Client: The target is a CheW-like domain-containing protein from Halostagnicola: MEETNERDAVDVLEFELDTDGFCVEIGYIAEIVNCGELTNLPSTPAHIEGVLNLREEAVKVINLKRLLEVGEEYTDEKLIVFKRKDGADSRLGWLVDGVRGVHSFPPSEVEAGGDEPGVEGVIRQGDDFVIWLDPARMRI

The starting nanobody, numbered sequentially, is: QVQLQESGGGLVQAGGSLRLSCAASGSILGILRITWYRQAPGKQREWVATMFLRRLVFYASSVEGRFTLSRDNAKNTVYLQMNSLKPEDTAVYYCNLVRNRRDYWGQGTQVTVSS

Consultant: Every structure and binding outcome here is a computed prediction, not a measurement.

Client: Binder Leu32 in CDR1 rests on target Asp20, Phe22 and Val70. Does p.Leu32Phe retain, exceed or fall short of the starting design's binding?

Consultant: It is predicted to fall short. No reliable pose emerges; a rigid ring may fit this spot poorly.

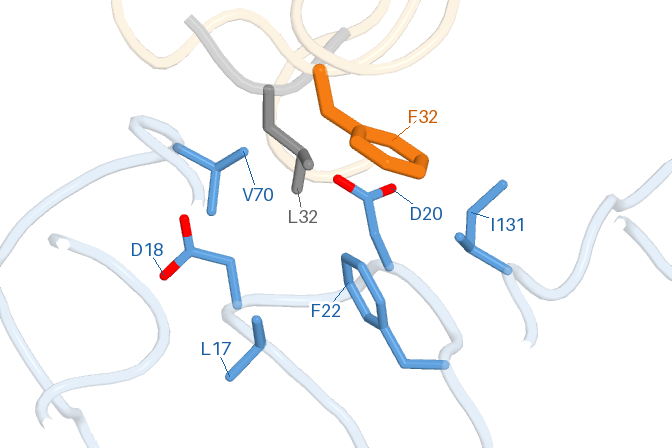
The p.Leu32Phe edit near target Asp20, Phe22 and Val70, with the old side chain gray, the new one orange and target residues blue. Here and below, any dashes link polar atoms that lie close in one sampled model; the text goes by what most predictions agree on, which may be fewer bonds.

Client: Leu53 in CDR2 touches target Phe22 and Glu116. Tighter or looser after p.Leu53Pro?

Consultant: Much looser, the prediction says, with no dependable placement. Proline probably constrains the loop while offering less nonpolar reach.

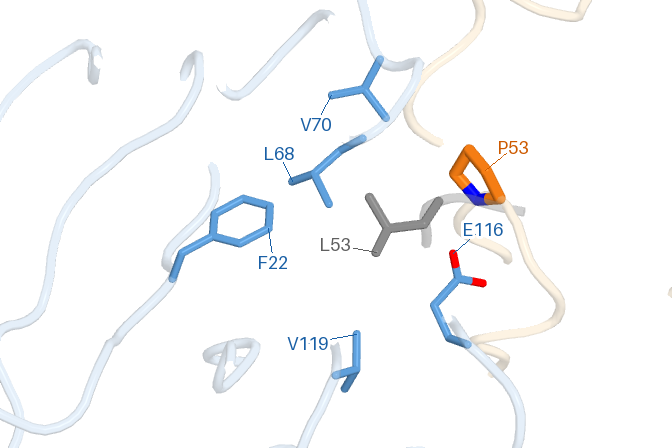
The p.Leu53Pro mutant laid onto the earlier pose, near target Phe22 and Glu116.

Client: Binder Phe58 lies against target Val122 and Phe129. Can p.Phe58Tyr with p.Leu53Asp out-bind the starting design?

Consultant: No, it is predicted to fall far short, and its pose is uncertain. Both edits add polarity at greasy contacts, and aspartate may repel target Glu116, but their effects can't be separated.

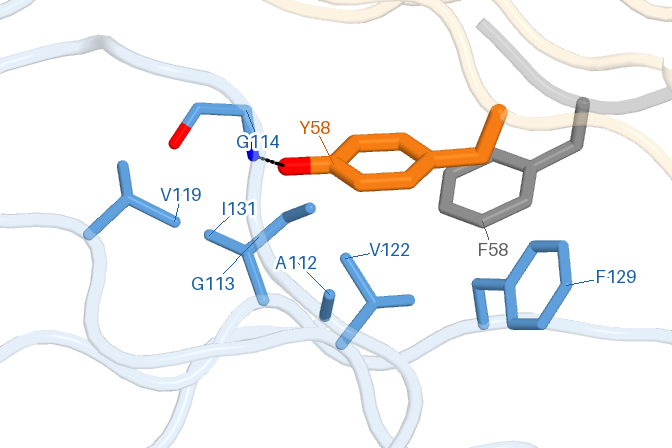
The p.Phe58Tyr edit near target Val122 and Phe129.

Client: Binder Arg33 forms a salt bridge with target Asp20, and Leu56 meets target Gly113, Val122 and Ile131. What do p.Arg33Asn and p.Leu56Ile do to affinity?

Consultant: They sharply reduce predicted affinity, leaving no trustworthy pose. Losing the charge pair could explain it, as could isoleucine's branching close to the backbone.

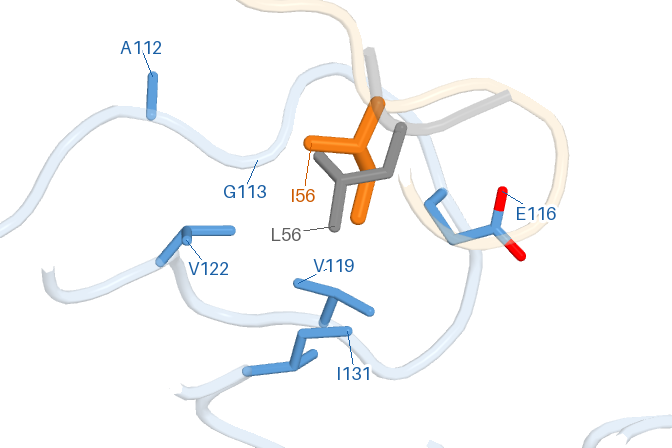
The p.Leu56Ile edit near target Gly113, Val122 and Ile131.

Client: Back to Leu53, beside target Phe22 and Glu116. Does p.Leu53Phe retain, exceed or fall short of the starting design's binding?

Consultant: It is predicted to retain it. The ring keeps target Glu116 and trades Phe22 for Val70, Val119 and Ile131, while binder Arg54 and Arg55 lose polar bonds to target Glu116 and Asp115. Gains and losses may cancel, so we keep leucine.

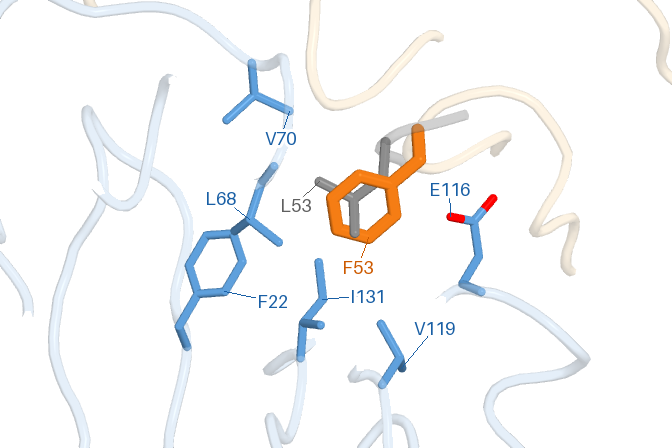
The p.Leu53Phe edit among target Val70, Glu116, Val119 and Ile131.

Client: Arg101 in CDR3 pairs with target Asp18 and touches Thr75, close to the positive Lys65. Tighter or looser after p.Arg101Thr?

Consultant: Neither, really, in the model. Threonine only packs against target Asp18. Relief from repulsion may offset the lost salt bridge. The starting design stays the current lead.

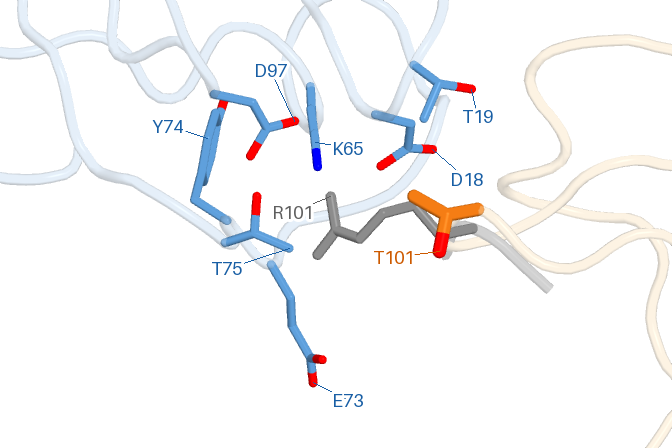
The p.Arg101Thr edit near target Asp18, Lys65 and Thr75.

Client: Binder Arg55 hydrogen-bonds to the backbone of target Asp115 and, through its own backbone, to Glu116. Can p.Arg55Trp with p.Arg101Pro out-bind the current lead?

Consultant: No, predicted binding is far weaker, with no credible pose. Tryptophan may suit that acidic loop poorly, or proline may distort CDR3.

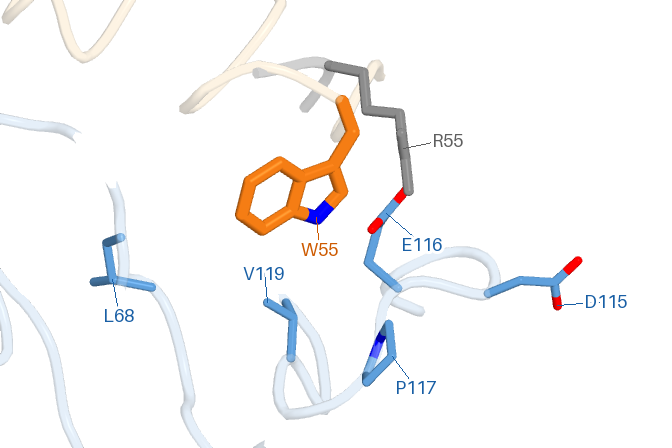
The p.Arg55Trp edit near target Asp115 and Glu116.

Client: Binder Gly30 only grazes target Glu69, Val70 and Gly71, while Phe58 sits on target Val122 and Phe129. What do p.Gly30Trp and p.Phe58Ile do to affinity?

Consultant: They raise predicted affinity greatly, making this mutant the current lead. Trp30 covers that target loop and reaches Arg66. Ile58 keeps both partners and adds target Glu111, and binder Arg54 gains target Leu68. Filling the space beside glycine plausibly helps, though neither edit is tested alone.

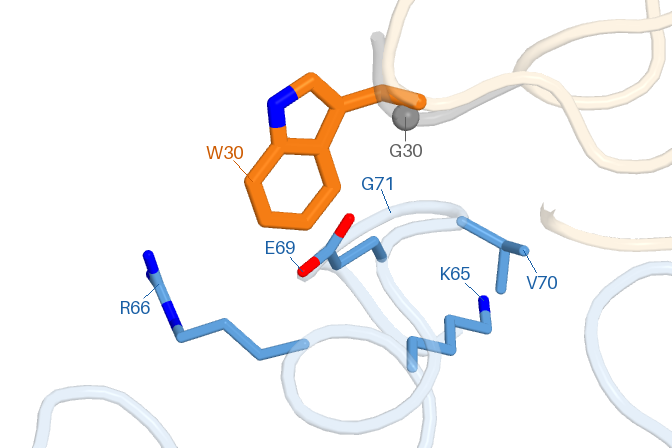
The p.Gly30Trp edit against target Arg66, Glu69, Val70 and Gly71.

Client: Binder Arg54 forms salt bridges with target Glu69 and Glu116, and Arg55 lies along target Asp115 to Pro117. Do p.Arg54Ser and p.Arg55Thr retain, exceed or fall short of the current lead's binding?

Consultant: They are predicted to fall short. Both new residues hydrogen-bond to target Glu116, but the salt bridges vanish and binder Leu56 leaves target Ile131. Short, neutral side chains probably complement this acidic surface less well.

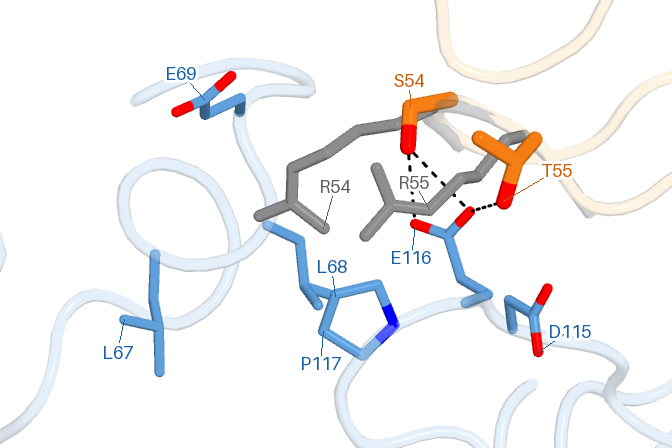
The p.Arg54Ser and p.Arg55Thr edits near target Glu69, Asp115 and Glu116.

Client: Binder Leu56 now contacts target Gly113, Glu116, Val122 and Ile131. Tighter or looser after p.Leu56Phe?

Consultant: Looser, by prediction. The ring keeps target Val122 but shifts toward Ala112, Gly114, Val119 and Gly121. Despite new contacts elsewhere, binder Trp30 loses target Arg66 and binder Trp47 loses target Phe129, suggesting that the bulk displaces the nanobody.

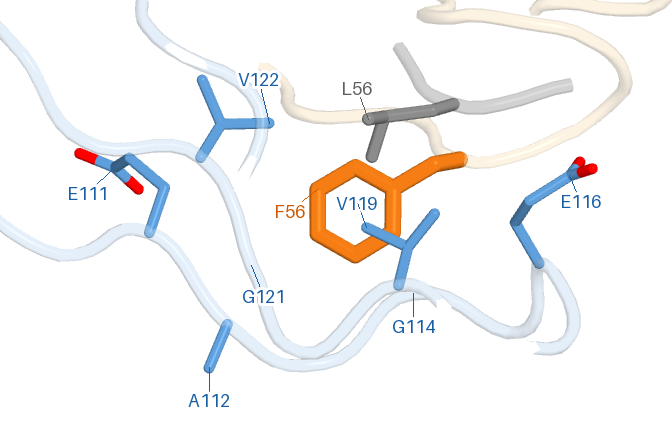
The p.Leu56Phe edit among target Ala112, Gly114, Val119 and Val122.

Client: Can p.Arg54Lys with p.Leu56Met, at that same leucine and the arginine bridging target Glu69 and Glu116, out-bind the current lead?

Consultant: No, it falls short in the model. Lys54 keeps only the salt bridge to target Glu69, and Met56 gains target Val119 but loses Glu116 and Ile131. Either loss could matter: similar chemistry doesn't guarantee the same fit.

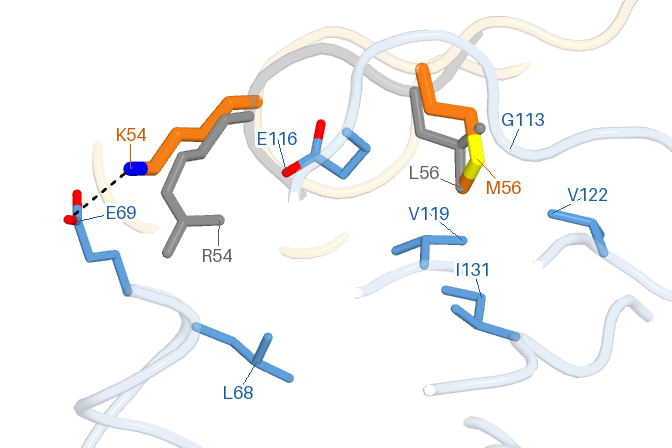
The p.Leu56Met and p.Arg54Lys edits near target Glu69, Glu116 and Val122.

Client: With Leu56 still against target Val122 and Ile131, what does p.Leu56Arg do to affinity?

Consultant: It reduces predicted affinity drastically, and no convincing pose remains. Burying a charge among nonpolar side chains is probably costly, even with acidic residues nearby.

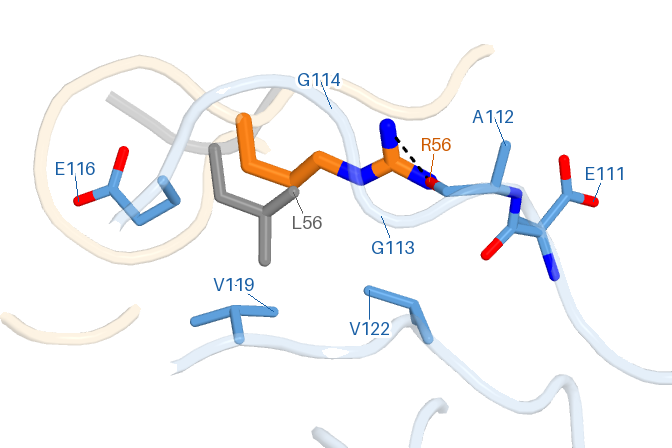
The p.Leu56Arg edit near target Glu116, Val119 and Val122.

Client: Binder Ile31 just brushes target Glu69 and Val70. Does p.Ile31Val retain, exceed or fall short of the current lead's binding?

Consultant: It is predicted to exceed it, so this mutant becomes the current lead. Valine brushes the same residues, and the contacts don't explain the gain.

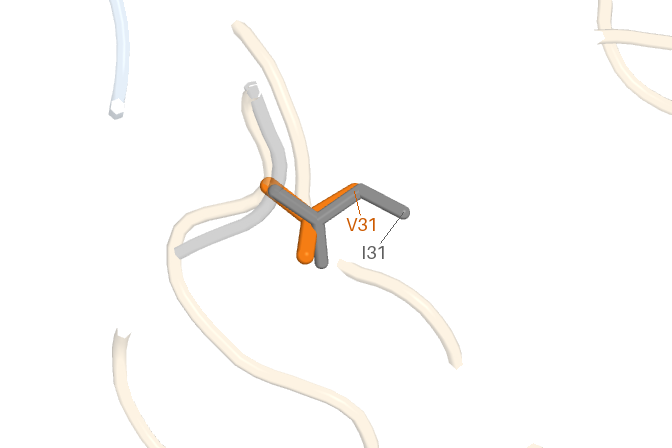
The p.Ile31Val edit, with no target residue close enough to draw.

Client: Binder Arg55 now has a salt bridge and a hydrogen bond to target Asp115, and touches Glu116 and Pro117. Tighter or looser after p.Arg55Lys?

Consultant: Neither, really, as computed. Lysine loses those bonds but packs against target Asp115 and Glu116, keeping its backbone hydrogen bond to the latter. A long, positive side chain may be enough. We keep arginine.

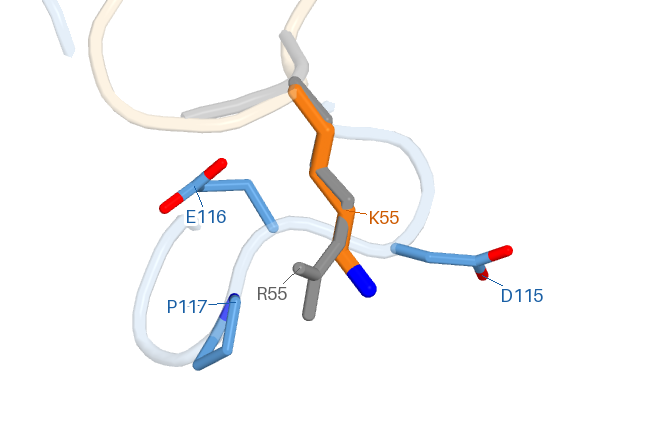
The p.Arg55Lys edit beside target Asp115, Glu116 and Pro117.

Client: Binder Leu32 touches target Asp20, Phe22 and Val70, and Ile58 touches target Glu111, Val122 and Phe129. Can p.Leu32Tyr with p.Ile58Leu out-bind the current lead?

Consultant: No, it is predicted to fall short. Tyr32 hydrogen-bonds to target Asp18 and Thr19 but leaves Phe22, while Leu58 keeps the same partners. Binder Trp30 also loses target Arg66. Given the earlier phenylalanine result, I suspect the ring at 32, though this pair can't prove it.

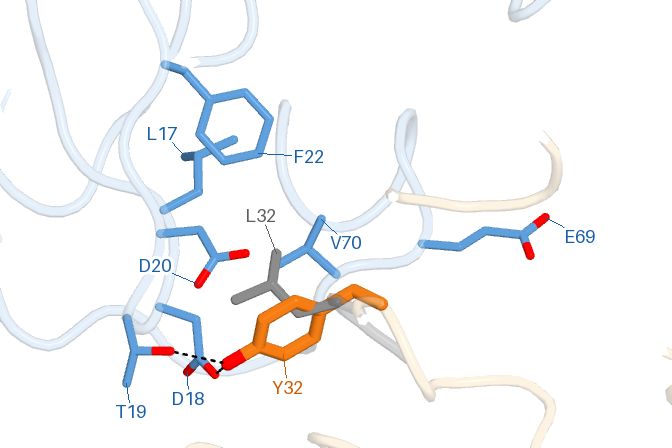
The p.Leu32Tyr edit near target Asp18, Thr19, Asp20 and Val70.

Client: Starting from those same contacts, what do p.Leu32Met and p.Ile58Val do to affinity?

Consultant: They raise predicted affinity, and both are carried forward. Met32 keeps leucine's partners and adds target Leu17 and Asp18. Val58 gives up target Glu111 but holds Val122 and Phe129, and binder Leu53 gains target Ile131. Methionine's flexibility may let it settle where rings fit badly, but the pair shares the credit.

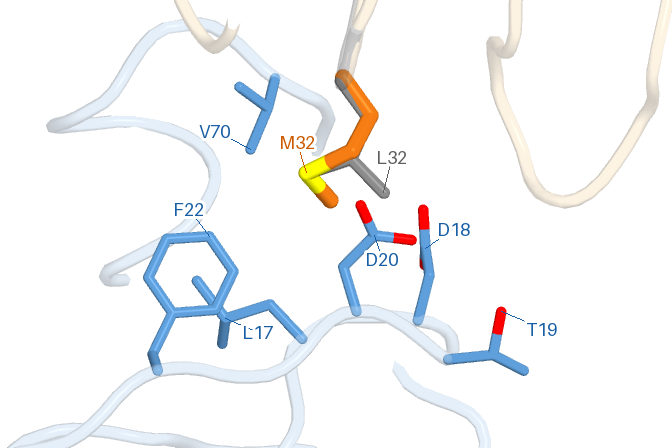
The p.Leu32Met edit among target Leu17, Asp18, Asp20, Phe22 and Val70.

Client: Which design is best overall?

Consultant: That last mutant, carrying p.Gly30Trp, p.Ile31Val, p.Leu32Met and p.Phe58Val. It has a confidently modelled interface and is predicted to bind far better than the starting design: QVQLQESGGGLVQAGGSLRLSCAASGSILWVMRITWYRQAPGKQREWVATMFLRRLVVYASSVEGRFTLSRDNAKNTVYLQMNSLKPEDTAVYYCNLVRNRRDYWGQGTQVTVSS

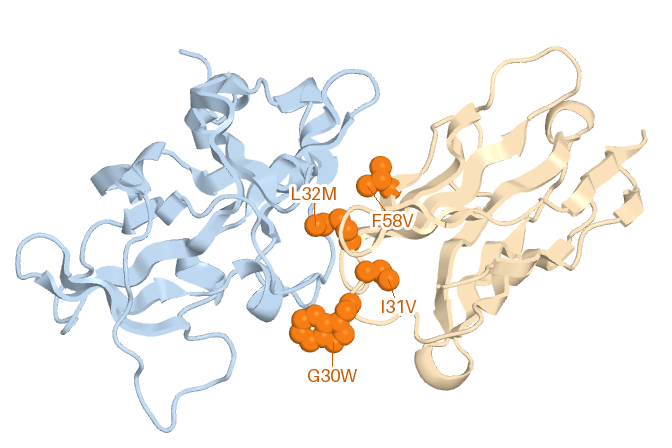
The final complex, with the target pale blue, the binder pale orange and side chains that differ from the start as orange spheres.

Client: What does this target want from a binder?

Consultant: The predictions favor nonpolar packing bordered by positive charge. On the binder, Trp47, Phe52, Leu53, Leu56 and Val58 cover the target's patch of Phe22, Val122, Phe129 and Ile131. Position 56 seems particular about leucine, 53 also accepts phenylalanine, and the best designs have isoleucine or valine at 58.

In CDR1, they favor Trp30 over the target's Glu69 to Gly71 loop and flexible Met32 beside target Phe22, though each arrives with a second edit. Valine is preferred at 31 for unclear reasons.

Binder Arg33 and Arg54 pair with target Asp20, Glu69 and Glu116 and look worth keeping, although neither is changed alone. Lysine serves at 55, and threonine at 101. The predictions argue against rings at 32 or 56, proline at 53, charges within the nonpolar patch, and removing both positive charges at 54 and 55.